# Reading a nanobody's interface with a Streptomyces hydrolase

The target is an alpha/beta hydrolase from Streptomyces, or possibly one domain of it. The starting nanobody sits on a largely hydrophobic site: its CDR2 loop covers a helix near the target's C-terminus, and CDR3 follows the N-terminal strand.

Target sequence: MVVAHSLGTVVAYEALCAERRHRDLTLVTLGSPLGIRNLVLDRLDPAPLSGRARWPGAVRAWTNVADGSDVVALVPELAPAFGEAVRDVRVHNGTHAHDARPYLTAAETGRAIAEALGMPGA

Starting nanobody: QVQLVESGGGLVQPGGSLRLSCAASGFTGEIIALAWFRQAPGKEREGVSWLIEGFGLTTYVDSVKDRFTISRHNANNTVYLQMNMLKPEDTAIYYCAAVELGSDGTGYGGMNYWGQGTQVTVSS

Folding the sequences together gives this model.
């Protein structure tokens, strides 16, 4: 399992694209800037091809969690750029929309982490 | 450094109870999950119980369901595993484990931090 927040999602994405030994990892991204064109998306390694980013080969499942008021998650849905297999989930974090803690208290995040850890009944 | 220290293991008769404790310290980021694992002699380590922080979801492997209870005491930063109706097949080294979202916004792999383990022996 890989869980990442904010700019940590860029580090995680690039690391998981370079990962060759694992193919069953689960990725959970929280408040991710990955979809922001020119500043982030177009500067990724590996670079997108014709506006379509590479799916990280080590990843079996990807849940992306974004608050629509999170200014870092300016593009809150990642499926258009990264593939339809991304499960985009919207949450409402209140006044600290970008902070990690509100994201971590959301039921949707908790379920994604439980699935990633292989918890029984998840 | 991050430390997880287990205690409360011992020898108990079948049908008995034990409470394991895991004292957690040195975390600088958000704890995502806490768990208990066990490893019996000659077997692979297996997950026993999980607690997802923030959301508060708890779950158990079927073999311990309704007998074991995971809980957390926030005042002393301690995780507990209450083990009731113990059976000889529960004999193992029990490990506390945790996943942290680091201050850099990343948490990699499964459980990132592990305790040293505490022995539980269920025998007549």

All structures here are models, so every effect on binding is a prediction, not a measurement. Residues are numbered sequentially along each chain, without an antibody scheme. Substitutions are always in the nanobody, and each variant is built on and compared with the incumbent, the best design so far.

## The CDR2 patch

Does Ile52→Thr affect binding to the target?

Prediction: It seems to; binding weakens sharply. Ile52 rests against target Ile113, Ala114 and Met119, whereas the variant has no reliable placement. Threonine is also branched but is smaller and polar, so this patch probably needs hydrophobic bulk.

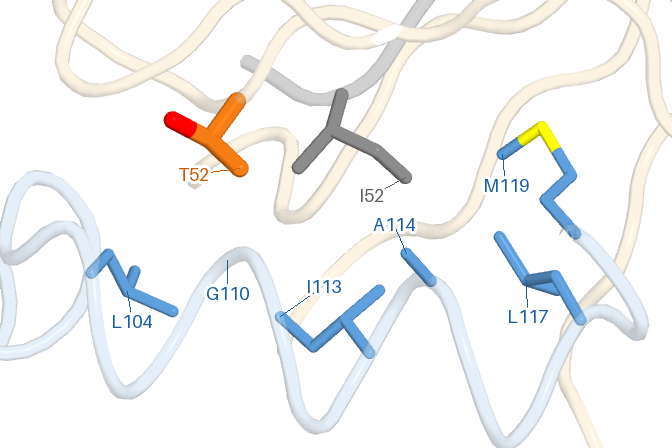
Ile52→Thr near target Ile113, Ala114 and Met119, with the old side chain gray, the new one orange and target residues blue. Only one of the repeated predictions is pictured each time, with dashes for its possible hydrogen bonds; the discussion ignores those that don't recur across predictions.

How does a variant with Ile52→Asn, Phe55→Ser and Thr59→Asp bind compared with the incumbent?

Prediction: Far more weakly, with no dependable docking. Besides losing Ile52, it gives up the Phe55 ring on target Ala107 and Gly110, and Thr59, which touches target Met119 and hydrogen-bonds to the Pro120 backbone. Polar replacements plausibly suit this greasy surface poorly, though their effects cannot be separated.

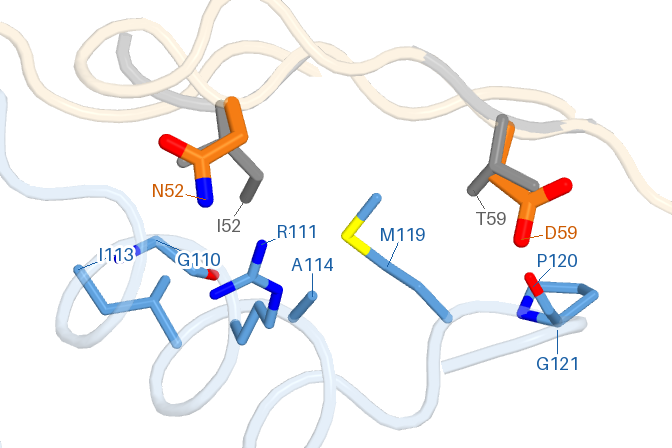
Ile52→Asn and Thr59→Asp, overlaid on the earlier pose, near target Ile113, Met119 and Pro120.

## CDR3 and the contacts around target Met119

Where does Thr106→Ile rank against the incumbent?

Prediction: Above it. Threonine touches target Gly8; isoleucine also reaches Val11, although nanobody Tyr108 loses its packing against target Val2. The added hydrophobic contact likely explains the gain. This variant becomes the incumbent.

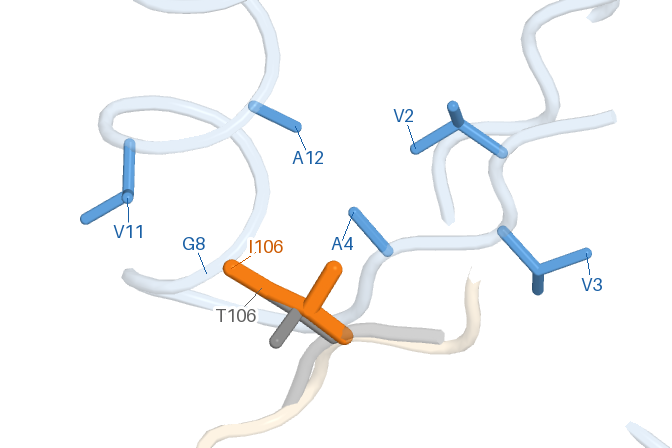
Thr106→Ile near target Gly8 and Val11.

Do Trp50→Ile, Thr59→Phe and Leu101→Thr together enhance binding?

Prediction: No, it is greatly diminished, and the model cannot settle on a complex. In the incumbent, Trp50 and Thr59 meet target Met119 and Pro120, while Leu101 covers target Val3. Shrinking two hydrophobic side chains may leave gaps, and phenylalanine lacks threonine's hydroxyl.

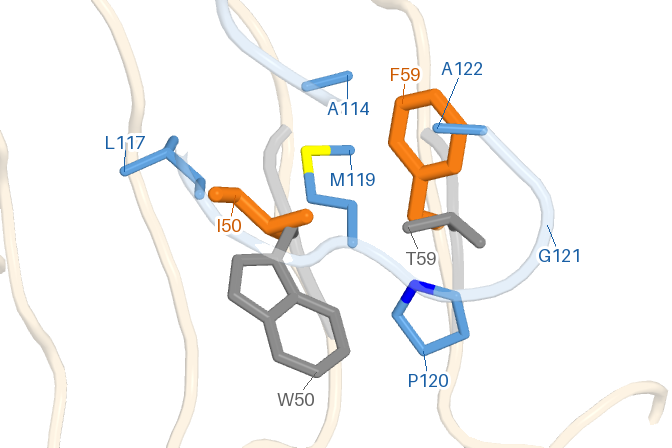
Trp50→Ile and Thr59→Phe, overlaid on the earlier pose, near target Leu117, Met119 and Pro120.

Does combining Trp50→Tyr, Leu57→Ala and Gly110→Asn affect binding?

Prediction: It appears to; binding weakens. Tyr50 keeps target Met119 and touches Leu117 but misses Pro120. Ala57 loses leucine's contact with target Met119, and Asn110 loses glycine's faint touch on target Leu117. Thinner coverage around the methionine is a plausible cause.

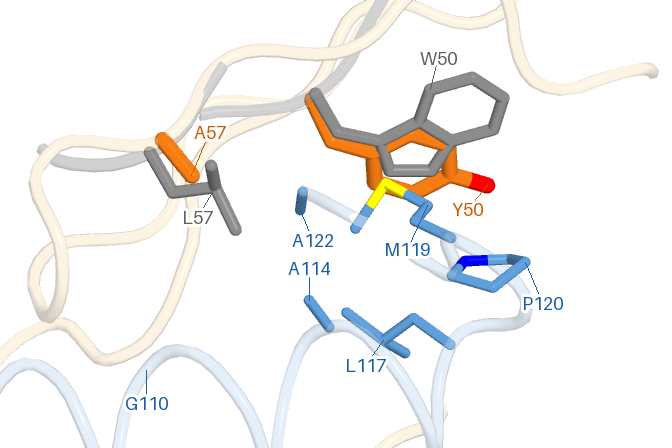
Trp50→Tyr and Leu57→Ala near target Leu117, Met119 and Pro120.

## The edges of CDR2 and neighboring loops

How does a variant with Gly54→Arg, Thr59→Ala and Tyr108→Phe compare in binding?

Prediction: It binds more tightly. Where glycine only grazes the surface, Arg54 lies against target Leu104, Thr105 and Arg101, despite the last one's like charge. Ala59 keeps target Met119 but loses the hydrogen bond, and Phe108 makes no lasting contact.

Elsewhere, nanobody Ile32, Trp50 and Leu101 gain target Leu104, Leu117 and Ala4, respectively, while Ile106 loses its contacts and Gly105 its backbone bond to target His5. No single substitution can be credited, and all three pass to the new incumbent.

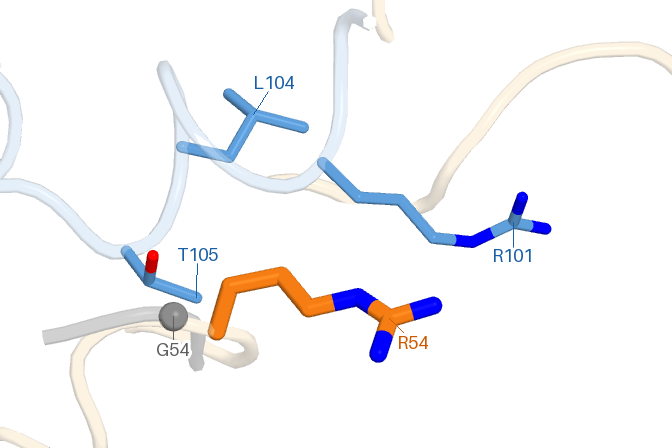
Gly54→Arg near target Arg101, Leu104 and Thr105.

How should a variant with Thr28→Glu, Phe55→Trp and Ala59→Thr be ranked?

Prediction: About level with the incumbent, which stays. Position 28 makes no stable contact either way. Trp55 keeps target Ala107 and Gly110 and adds Arg111, and Thr59 restores the bond to target Pro120. These extra contacts bring no clear net benefit.

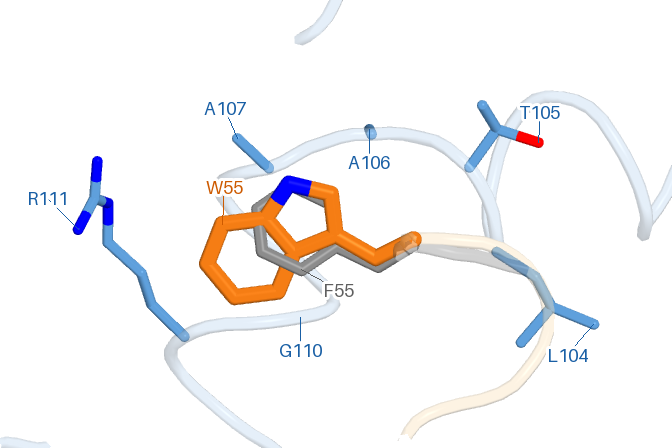
Phe55→Trp near target Ala107, Gly110 and Arg111.

Is binding enhanced by Arg54→Gly, Ala59→Thr and Asp104→Thr?

Prediction: Yes, it is enhanced. Gly54 gives up arginine's packing but removes a positive charge beside target Arg101, and Thr59 regains its hydrogen bond. Asp104 only brushes target Val2, whereas Thr104 settles against target Ala12 and Ala15, which probably suit an uncharged neighbor. Nanobody Ile32 loses target Ile113. The credit cannot be divided, and all three substitutions carry forward.

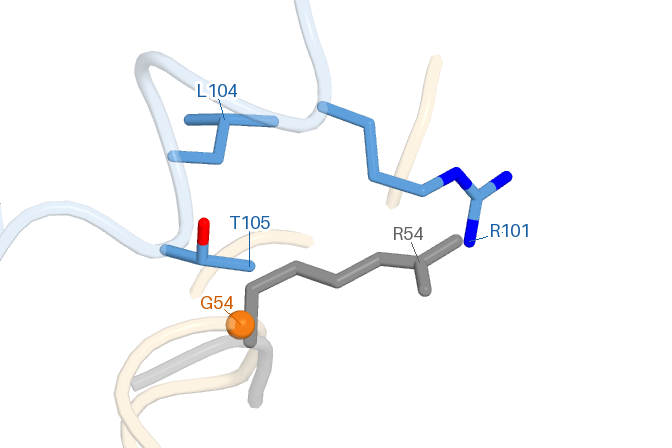
Arg54→Gly near target Arg101, Leu104 and Thr105.

Do Glu30→Asp, Ala33→Phe and Gly54→Ala affect binding?

Prediction: They seem to; it weakens drastically, leaving no trustworthy binding geometry. Glu30 forms a salt bridge with target Arg101 that the shorter aspartate might not span. Ala33 only skims target Leu117, and a ring may not fit there. Gly54 lightly touches target Leu104 and Thr105, but since arginine is accommodated there, alanine's size is an unlikely explanation.

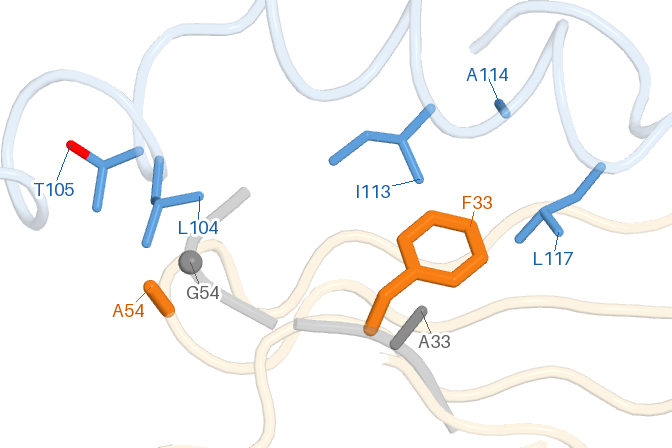
Ala33→Phe and Gly54→Ala near target Leu104, Thr105 and Leu117.

How does Phe55→Trp alone bind compared with the incumbent?

Prediction: Much as the incumbent does, so Phe55 stays. Tryptophan again covers target Ala107 and Gly110 and reaches Arg111, but the backbone hydrogen bond that Phe55 now makes with target Leu104 disappears. Either aromatic ring seems adequate.

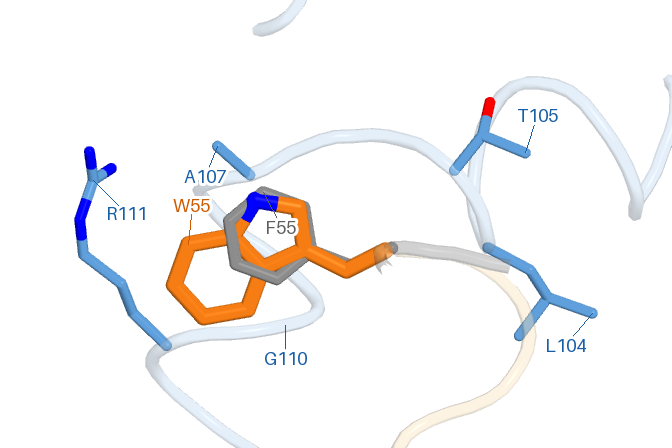
Phe55→Trp near target Leu104, Ala107, Gly110 and Arg111.

## Across the hydrophobic face

Where does a variant with Ile52→Glu, Thr59→Tyr and Gly109→Leu rank?

Prediction: Far below the incumbent, with no credible docked structure. Glutamate would put a charge against target Ile113, Ala114 and Met119, probably a heavy cost. Tyr59 also replaces a small hydrogen-bonding residue, and Leu109 adds bulk near target Leu117; their shares are unknown.

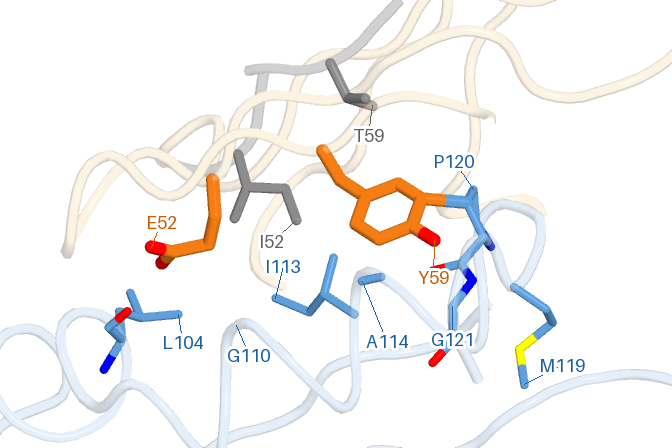
Ile52→Glu and Thr59→Tyr near target Ile113, Met119 and Pro120.

Do Trp50→Gln, Gly54→Tyr and Ile106→His enhance binding?

Prediction: No, it is much diminished. Gln50 retains target Leu117 and Met119 but loses Pro120. In the incumbent, Ile106 now lies against target Glu19, His22 and Leu25; histidine keeps only the last two. Tyr54 gains packing on target Arg101, Leu104 and Thr105, and Phe55 reaches target Arg111. However, nanobody Ile52 and Leu57 both leave target Met119, and Thr59 loses its hydrogen bond, suggesting that gains at the rim cannot offset a loosened center.

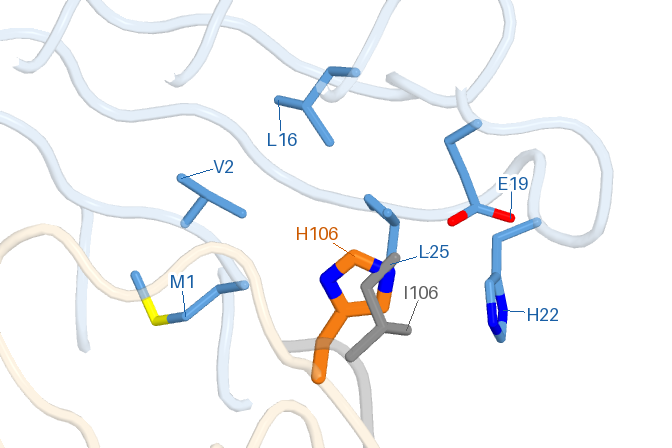
Ile106→His near target Glu19, His22 and Leu25.

Does combining Ala33→Val, Ile52→Thr and Leu101→Val affect binding?

Prediction: It appears to; binding falls steeply, and the nanobody's position becomes uncertain. Val33 adds bulk near target Leu117, and Val101 shortens a side chain that spans target Val3, Ala4 and His5. Ile52→Thr, already damaging alone, could account for the result.

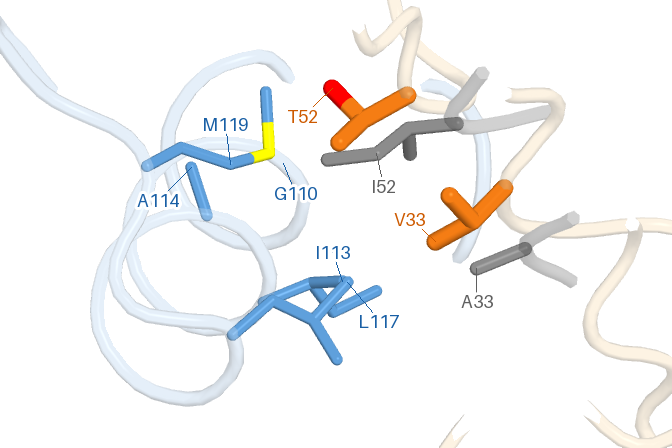
Ala33→Val and Ile52→Thr near target Ile113, Leu117 and Met119.

## CDR3 and its CDR2 partners

How does a variant with Ser103→Glu, Thr104→Asp and Ile106→Asp bind by comparison?

Prediction: Far more weakly. Glu103, like serine, only brushes the target's N-terminal residues. Asp104 trades target Ala12 and Ala15 for Val2, and Asp106 hydrogen-bonds to target His22 but loses Glu19 and Leu25. Nanobody Gly110 and Asn112 lose their bonds to the target Met1 backbone, while Gly105 gains one; Ile52 also leaves target Ala114. Three added negative charges near target Glu19 and hydrophobic surface plausibly displace the loop.

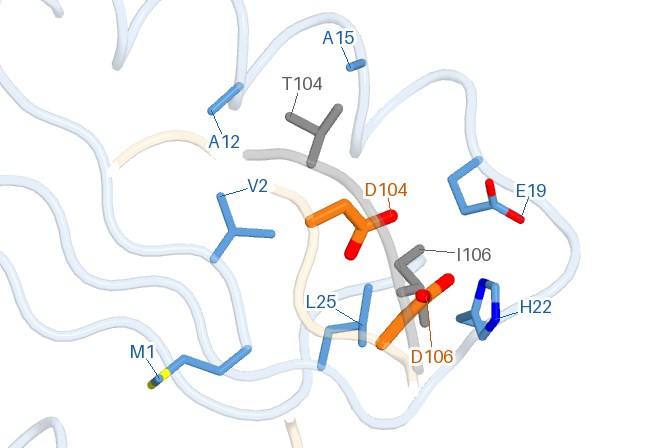
Thr104→Asp and Ile106→Asp near target Ala12, Ala15, Glu19, His22 and Leu25.

How do Ile52→Met, Phe55→Asp and Leu101→Lys together rank?

Prediction: Far below the incumbent, without a convincing placement. Asp55 and Lys101 put charges where hydrophobic side chains cover target Ala107, Gly110 and Val3, which is likely costly. Met52 remains hydrophobic but loses isoleucine's branched shape; its own effect is unresolved.

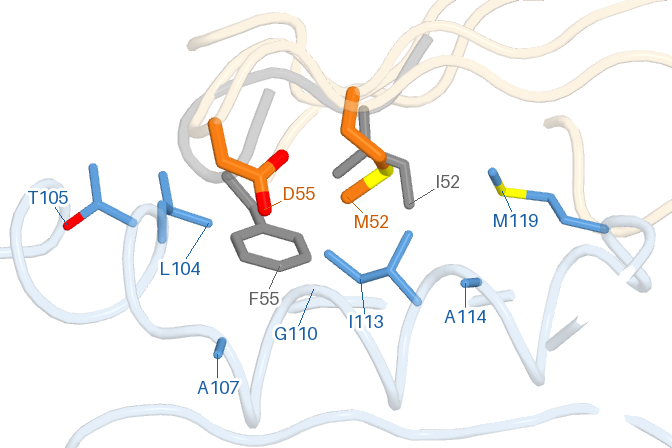
Ile52→Met and Phe55→Asp, overlaid on the earlier pose, near target Ala107, Gly110, Ile113 and Met119.

Is binding enhanced by Gly109→Phe?

Prediction: No, it is essentially unaltered, and the incumbent stays. Both residues barely reach target Leu117, so the ring apparently finds little to cover.

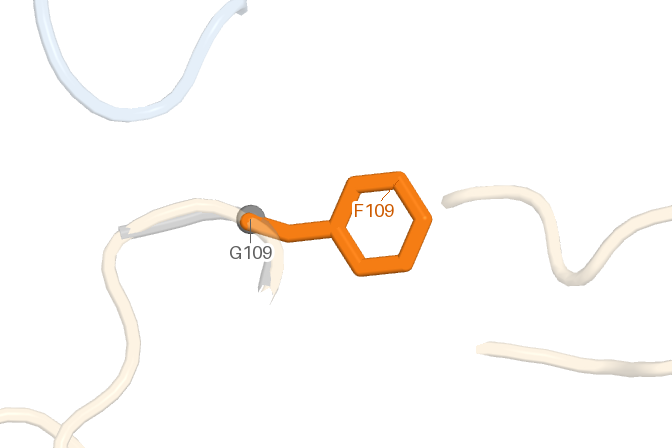
Gly109→Phe, with no target residue close enough to draw.

## What the target wants

The best design differs from the start by Asp104→Thr, Thr106→Ile and Tyr108→Phe. It is predicted to bind far better, with a confidently modeled interface.

Final nanobody: QVQLVESGGGLVQPGGSLRLSCAASGFTGEIIALAWFRQAPGKEREGVSWLIEGFGLTTYVDSVKDRFTISRHNANNTVYLQMNMLKPEDTAIYYCAAVELGSTGIGFGGMNYWGQGTQVTVSS

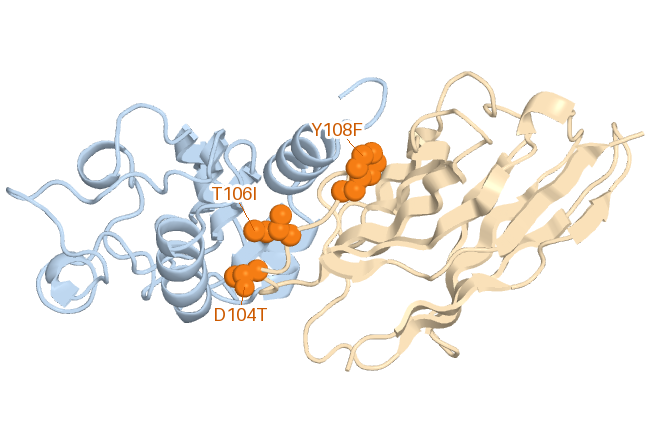
The final complex, with the target pale blue, the nanobody pale orange and side chains that differ from the start as orange spheres.

The predictions favor a hydrophobic CDR2 patch: Ile52 on target Ile113, Ala114 and Met119, and an aromatic residue at 55 over target Ala107 and Gly110. They also support keeping Trp50, Leu57 and Thr59 around target Met119 and Pro120, and Glu30 paired with target Arg101, although these are only tested in combinations.

In CDR3, they favor Leu101 along the target's N-terminal strand, backbone hydrogen bonds to target Met1 and Val3, uncharged Thr104 against target Ala12 and Ala15, and hydrophobic Ile106, here beside target His22 and Leu25.

They argue against polar residues at nanobody position 52, charges on the hydrophobic contacts and a cluster of acids in CDR3. Larger rings at 55 or 109 offer no clear predicted gain.